# Reading an antibody interface on a DUF3168 protein

The starting design is an antibody Fv lying across the strands of a DUF3168 domain-containing protein from Lysinibacillus halotolerans. Every structure and outcome here is a computer prediction, with no laboratory measurement behind it.

Target: MNDKTKAYMMKVKKELVEALEKTFPNLPIYEDEVPDDETQKYDHNPYHLLVYSMGDFTKGENTSNSLTQSITIIYYSENRDDFDETIIDILGVAVNVKSITFSDCTKARARHADTNRFVDIANIELNRVVKLEYQI

Starting design: VH: EVQLQQFGAELVKPGASVKISCKASGYNFTSSNIDWVKQSHGKSLEWIGDIDPRSGSTVYNQKFKGKATLTVDKSSSTAYMELRSLTSEDTAIYYCARGFLGLLLHWGQGTSVTVSS VL: DIVMTQSPSSLSVSAGEKVTMSCKSSQSVYSKRYPLLTFAWYQQKPGQPPKLLISGGSWLLSGVPDRFTGSGSGTDFTLTISSVQAEDLAVYYCQNYYNNRYTFGAGTKLELK

Here is the predicted structure of the unmutated complex.
Amino acid sequence: MNDKTKAYMMKVKKELVEALEKTFPNLPIYEDEVPDDETQKYDHNPYHLLVYSMGDFTKGENTSNSLTQSITIIYYSENRDDFDETIIDILGVAVNVKSITFSDCTKARARHADTNRFVDIANIELNRVVKLEYQI
Amino acid sequence: EVQLQQFGAELVKPGASVKISCKASGYNFTSSNIDWVKQSHGKSLEWIGDIDPRSGSTVYNQKFKGKATLTVDKSSSTAYMELRSLTSEDTAIYYCARGFLGLLLHWGQGTSVTVSS
Amino acid sequence: DIVMTQSPSSLSVSAGEKVTMSCKSSQSVYSKRYPLLTFAWYQQKPGQPPKLLISGGSWLLSGVPDRFTGSGSGTDFTLTISSVQAEDLAVYYCQNYYNNRYTFGAGTKLELK
Repeated sequence: MNDKTKAYMMKVKKELVEALEKTFPNLPIYEDEVPDDETQKYDHNPYHLLVYSMGDFTKGENTSNSLTQSITIIYYSENRDDFDETIIDILGVAVNVKSITFSDCTKARARHADTNRFVDIANIELNRVVKLEYQI
Repeated sequence: EVQLQQFGAELVKPGASVKISCKASGYNFTSSNIDWVKQSHGKSLEWIGDIDPRSGSTVYNQKFKGKATLTVDKSSSTAYMELRSLTSEDTAIYYCARGFLGLLLHWGQGTSVTVSS
Repeated sequence: DIVMTQSPSSLSVSAGEKVTMSCKSSQSVYSKRYPLLTFAWYQQKPGQPPKLLISGGSWLLSGVPDRFTGSGSGTDFTLTISSVQAEDLAVYYCQNYYNNRYTFGAGTKLELK
């Protein structure tokens, strides 16, 4: 049931992740969360990682047979001077995947006073179209 | 500059409803949830719920289900909260805030709701 | 349901003194999902909305003075002000974000003598 829709959903997600991995071969990329055994390495190493999540569904615009699904990418960067440039590269990779579009990017910066560490954080919101095999 | 504009005060009678507004500016309104927080005089902050302005999807604190209804108007970049069946326990300042990944980055100035007979 | 317990409920100190206040969560507040983002401290000055000071337990937001220090992990967190100034008079709230829900502590009120 819904095999074409499910296959396409998996294909688009795979394309996105593989394109990010190919473009950023030394950037750790995690789905949904950073595993426990990975989080402790950032105590002694600068933050440079990407976390992505497949988000909520909404009804597709001007259609009865599609959904829009949100995609969240959170990019962390410490001690680098290429934060904006890397965001642009992430966006370029993501929107090159068919059916993925950009929504917004929100930035924050935090510091740790005791260690004098600064981390830049970007929340990149994307959308994708999911074509249904039925009307809604 | 990010701003969440709320207006001052509402005086209402028990049993009535009130609808308060939160007008956002300085960012893409649909990019962040709008969260609502209650603060009774001299008391702690209570999260009421949030709304995703893109979809209209809501999440409520169980304590406020049936009490609060969250809506948005994307065309005016305005979020609304309606409080129904007001009692003296609803007398409080109500804040809207811009959510960012489990943080409330920007807050409105609050709307004071006073319920008195 | 997460319970956030702050102590003490109030502090009265002289300007220049160091203060420490604590917050305990009934469940671990460290989120693998959002490093740096889940545990927060807010400052609320009289007549003003809360202002975000610290995220991830120890990471200061832009514009927050260096005299503020957050520490702790898991369930136990502290906020320290190394040398209190008059502008620090406020109520301080901790906040956890878990399972798409925000939970606040009852607050610690800081007053000057």

Numbering is sequential along each chain. Binder residues are marked VH or VL, and unmarked residues belong to the target.

CDR-H3 rests on I74, T106, A108 and N123, with CDR-H1 at D104 and CDR-H2 at T58. CDR-L1 covers hydrophobic residues including Y76 and I121, while CDR-L2 runs alongside R111 and H112.

## VH L101F/VL P35D

Problem: Is VH L101F/VL P35D a predicted gain, loss or wash?

Solution: A loss, with no reliable pose. In the starting design, VH L101 touches I74 and N123, while VL P35 lies against V34 and Y76. Extra bulk or a buried charge could be responsible.

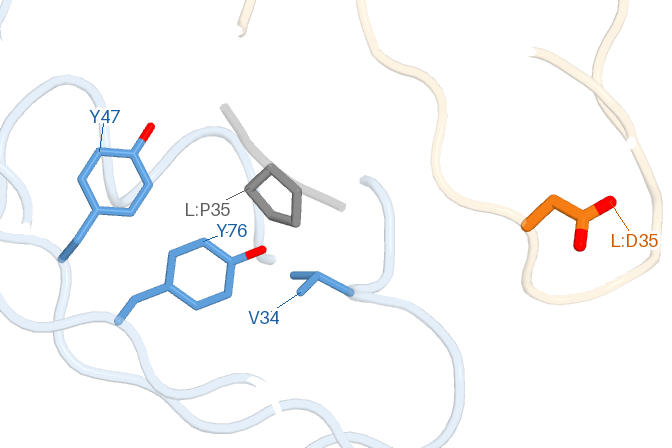
VL P35D is overlaid on the earlier pose near V34, Y47 and Y76, with the old side chain gray, the new one orange and target residues blue. Here and below, any dashes link polar atoms that lie close in one sampled model; the discussion ignores those that don't recur across predictions.

## VH S32G

Problem: Does VH S32G make the modelled binder less sticky?

Solution: No, about equally sticky. Neither residue keeps steady contact with the target, so the serine is not adopted or rejected for any visible interface reason, and the lead stays unchanged.

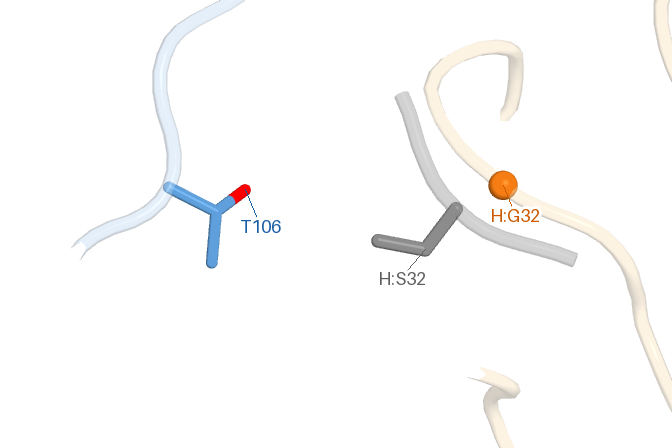
VH S32G is shown near T106.

## VL L37G

Problem: Is VL L37G a predicted downgrade from the current lead?

Solution: No, a lateral move, and it is not kept. Packing on I121 disappears and two other contacts lapse, but VL R33 gains a hydrogen bond to S53, perhaps compensating.

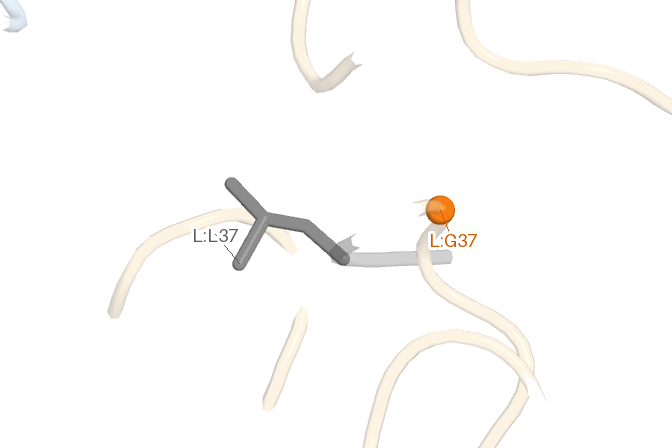
VL L37G is shown with the old binder overlaid on the new pose.

## VH R98N/VL L60G

Problem: Gain, loss or wash for VH R98N/VL L60G in the model?

Solution: A loss, with placement uncertain. VH R98 hydrogen-bonds to T106, which a shorter asparagine may not reach. VL L60 pairs backbones with R111 and touches A113, and glycine may loosen that stretch. Either mutation could be at fault.

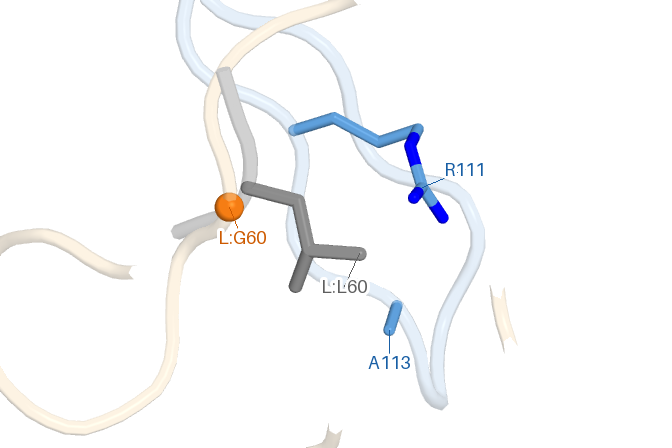
VL L60G is shown beside R111 and A113.

## VH Y27W/VL L60T

Problem: With VH Y27W/VL L60T, should we expect a less sticky binder?

Solution: No, a far stickier one is predicted, and it becomes the current lead. VH W27 grazes D104, where tyrosine had no steady contact. VL T60 gives up A113 but retains packing and backbone pairing with R111, an extended arrangement that suits threonine. VH N28, VH S31 and VH R54 gain contacts with S103, E125 and T58, respectively. Neither mutation can take sole credit.

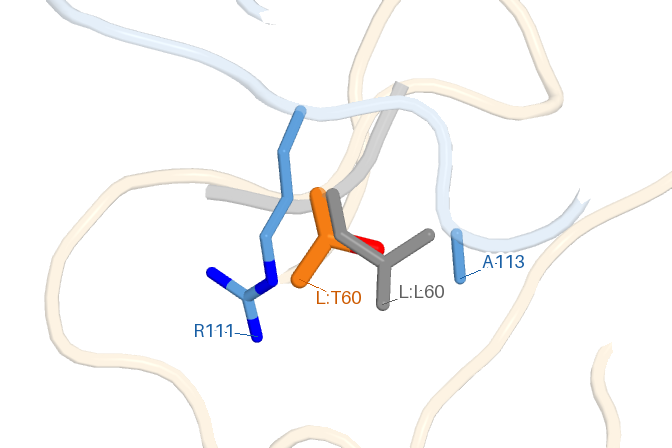
VL L60T is shown beside R111 and A113.

## VH D52L/S55L

Problem: Does the model count VH D52L/S55L as a downgrade?

Solution: Yes, a large one, without a dependable pose. The pair removes the like charge of VH D52 near D56 and enlarges VH S55, which touches T58. Two leucines may be too greasy or bulky for this polar edge.

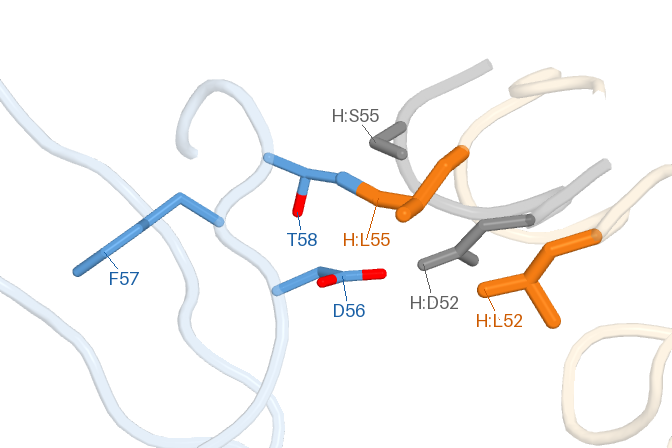
VH D52L/S55L is shown near D56, F57 and T58.

## VL P35F

Problem: What is predicted for VL P35F: gain, loss or wash?

Solution: A large loss, and the pose becomes uncertain. Proline nestles against Y76 and hydrogen-bonds to it through the backbone. Both replacements tried here accompany losses, suggesting that its compact, rigid ring shapes CDR-L1.

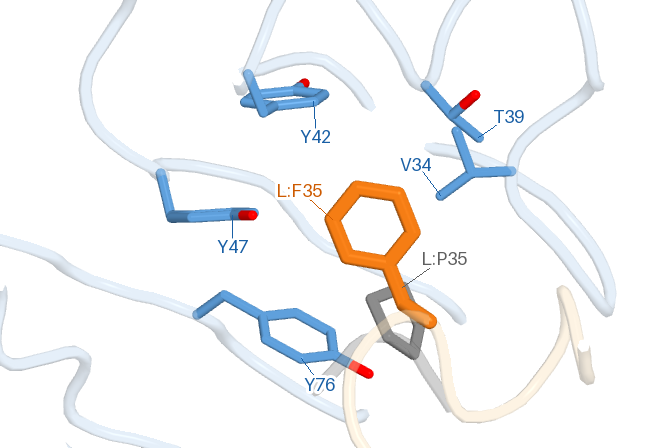
VL P35F is shown among V34, Y42, Y47 and Y76.

## VH L105K

Problem: Is the VH L105K variant predicted to be less sticky?

Solution: Yes, far less, with no convincing placement. The leucine has no steady target contact, so contacts offer no explanation. It may support CDR-H3 from within.

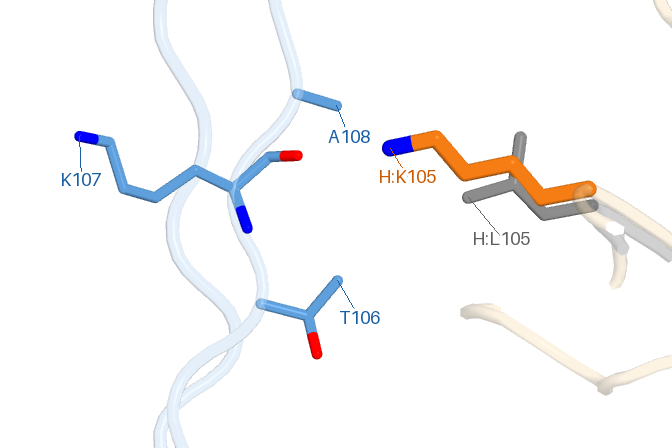
VH L105K is shown near T106, K107 and A108.

## VL L36F

Problem: Should VL L36F be considered a computed downgrade?

Solution: Yes, a large one, leaving no trustworthy pose. Leucine fits among Y47, Y76, V119 and I121. Phenylalanine is also hydrophobic, but its broad ring probably crowds this pocket.

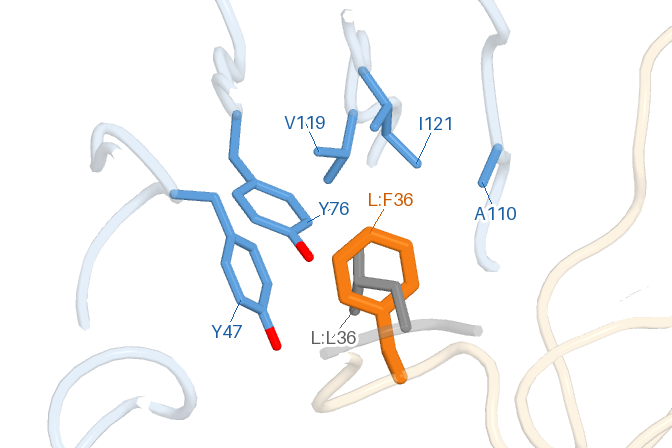
VL L36F is shown among Y47, Y76, V119 and I121.

## VH L103P

Problem: Does VH L103P come out as a modelled gain, loss or wash?

Solution: A gain, and the new lead. Neither residue steadily touches the target. However, VH F100 adds K107 and I121, and VL L37 reaches I121, while VH S55 leaves T58. Proline may hold CDR-H3 in a useful shape.

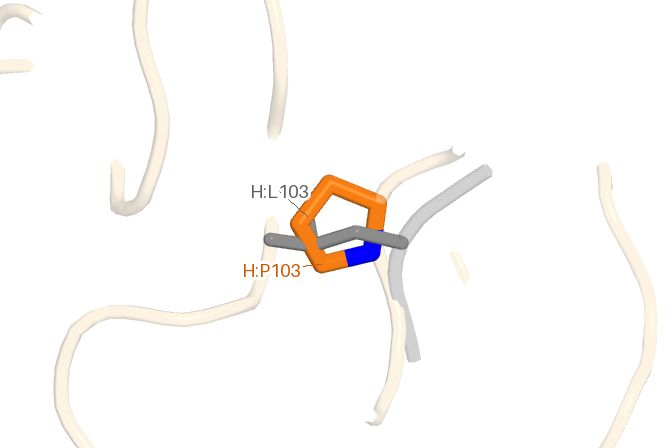
VH L103P is shown with no target residue close enough to draw.

## VL L36G/T60M

Problem: Does VL L36G/T60M reduce predicted stickiness?

Solution: Yes. Glycine gives up Y47, V119 and I121. Methionine keeps the backbone bond to R111 but shifts its packing to A113. VL K32 also loses its bond to V34. The emptied pocket is a plausible cause, though the mutations are not separated.

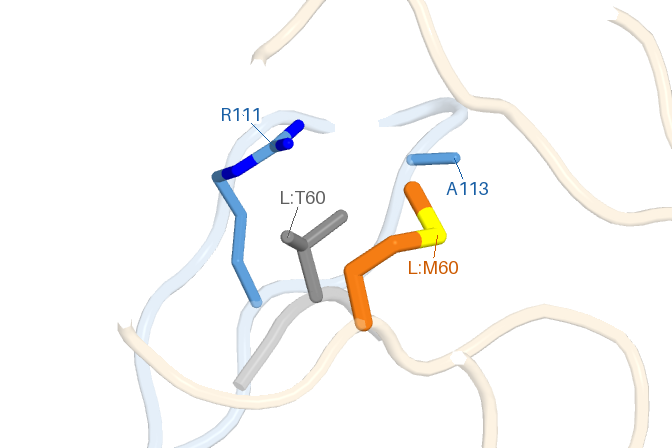
VL T60M is shown beside R111 and A113.

## VH L105K

Problem: With VH P103 now present, is VH L105K a predicted downgrade?

Solution: Yes, a large one. Lysine, like leucine, makes no steady target contact. VH S31 trades packing for a hydrogen bond at D104, while VH N28 and VH R98 lose bonds to D104 and T106. This fits an indirect, supporting role for leucine.

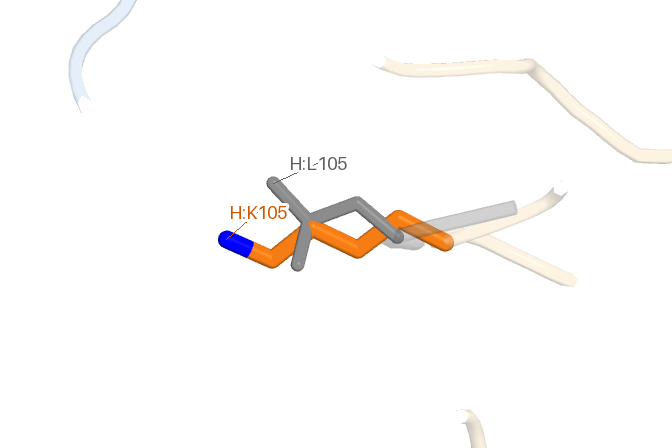
VH L105K is shown with no target residue in drawing range.

## VL S58A

Problem: Gain, loss or wash in the prediction for VL S58A?

Solution: A loss. Alanine touches H112 and pairs backbones with A113, but lacks the hydroxyl that bonds to H112. CDR-L1 also loses contacts with V34, I74 and V119, so that bond may help position the whole light chain.

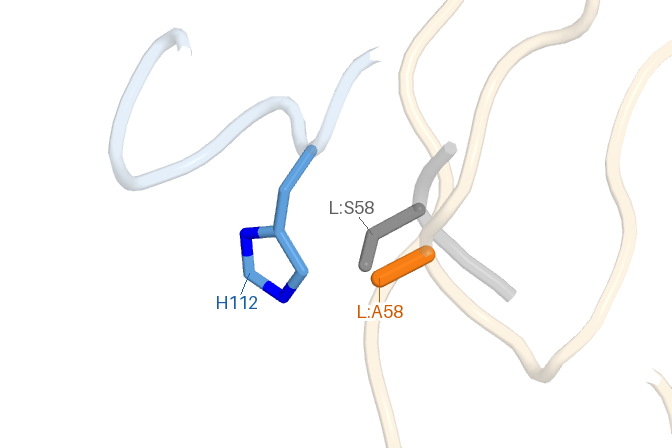
VL S58A is shown beside H112.

## VH R54Y

Problem: Is VH R54Y expected to make the binder less sticky?

Solution: No, about equally sticky, so arginine stays. Both residues lie against T58. Tyrosine exchanges a hydrogen bond with N127 for a bond and packing at T68, apparently an even trade.

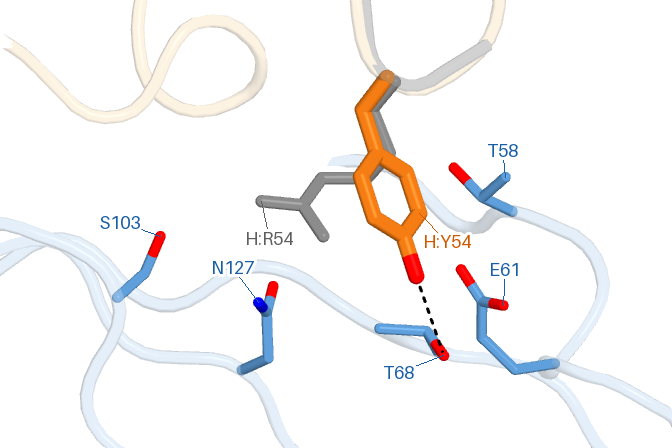
VH R54Y is shown near T58, T68 and N127.

## VH S31Y/F100A

Problem: Is VH S31Y/F100A a downgrade in the model?

Solution: Yes, a large one, with no settled pose. VH S31 sits against D104 and E125, where tyrosine may not fit. VH F100 spans T106, K107, A108, I121 and N123, far more than alanine could cover. Their separate effects are unknown.

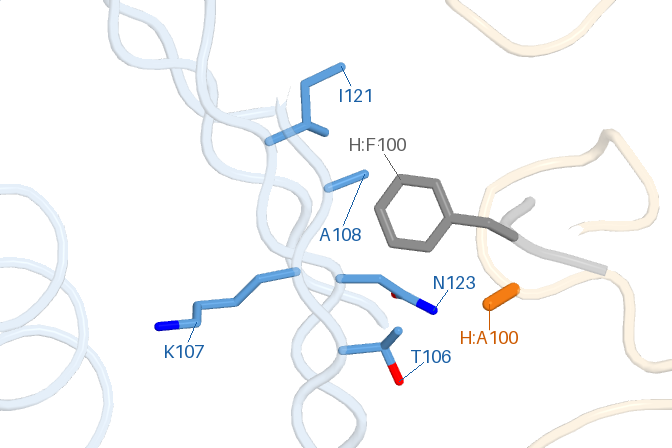
VH F100A is overlaid on the earlier pose near T106, K107, A108, I121 and N123.

## VL S62R

Problem: Is VL S62R a computed gain, loss or wash?

Solution: A loss. Packing and backbone pairing with R109 survive, but the new arginine places a positive charge beside it. Repulsion is the likely cost.

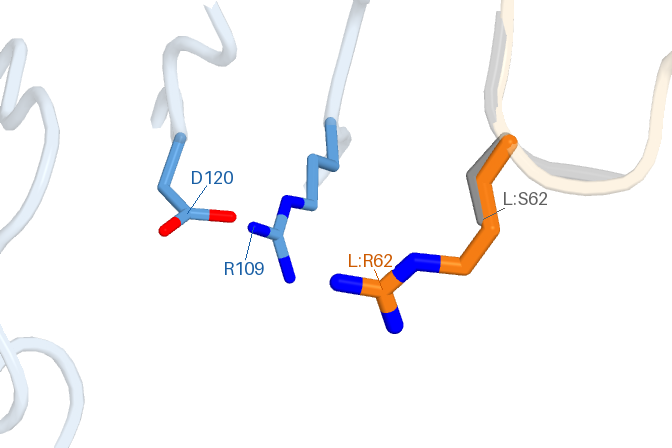
VL S62R is shown near R109 and D120.

## VH L101S

Problem: Does VH L101S leave the modelled binder less sticky?

Solution: No, stickier, and it is kept. Serine replaces packing on I74 and N123 with a hydrogen bond to N123. VL Y34 gains contact with V51 and a bond to S53, and VH S55 returns to T58, although VL L37 leaves I121. A small polar residue seems to suit this spot, consistent with the earlier loss involving phenylalanine.

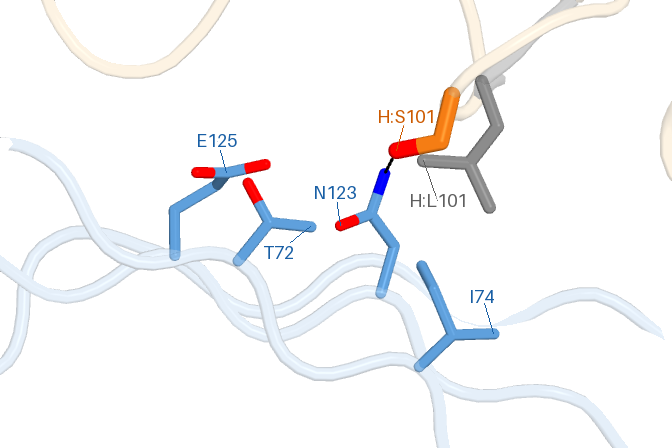
VH L101S is shown among T72, I74, N123 and E125.

## What the target wants

The best design carries VH Y27W/L101S/L103P and VL L60T. It is predicted to bind far better than the start, with a confidently modelled interface.

Final design: VH: EVQLQQFGAELVKPGASVKISCKASGWNFTSSNIDWVKQSHGKSLEWIGDIDPRSGSTVYNQKFKGKATLTVDKSSSTAYMELRSLTSEDTAIYYCARGFSGPLLHWGQGTSVTVSS VL: DIVMTQSPSSLSVSAGEKVTMSCKSSQSVYSKRYPLLTFAWYQQKPGQPPKLLISGGSWTLSGVPDRFTGSGSGTDFTLTISSVQAEDLAVYYCQNYYNNRYTFGAGTKLELK

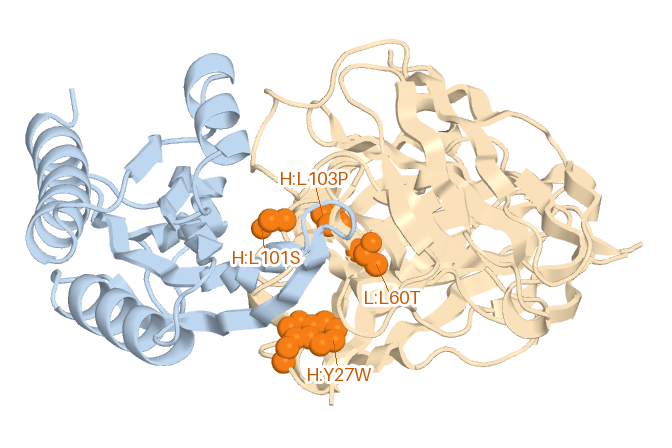
The final complex shows the target in pale blue, the binder in pale orange and the changed side chains as orange spheres.

The predictions favor snug hydrophobic packing: proline at VL 35 against Y76, leucine at VL 36 in the neighbouring pocket, and phenylalanine at VH 100 across the strands. VL W59, never varied, spreads over Y47, V119 and the stretch around R111.

Around these, they favor small hydroxyl-bearing residues: serine at VH 101 for N123, serine at VL 58 for H112, and threonine at VL 60 and serine at VL 62 pairing backbones with R111 and R109. VH N28 and VH R98 hold the S103 to T106 stretch. Behind the interface, proline at VH 103 and leucine at VH 105 appear to support CDR-H3.

They disfavor phenylalanine at VL 35 or VL 36, positive charge at VH 105 or beside R109, and paired leucines at VH 52 and VH 55.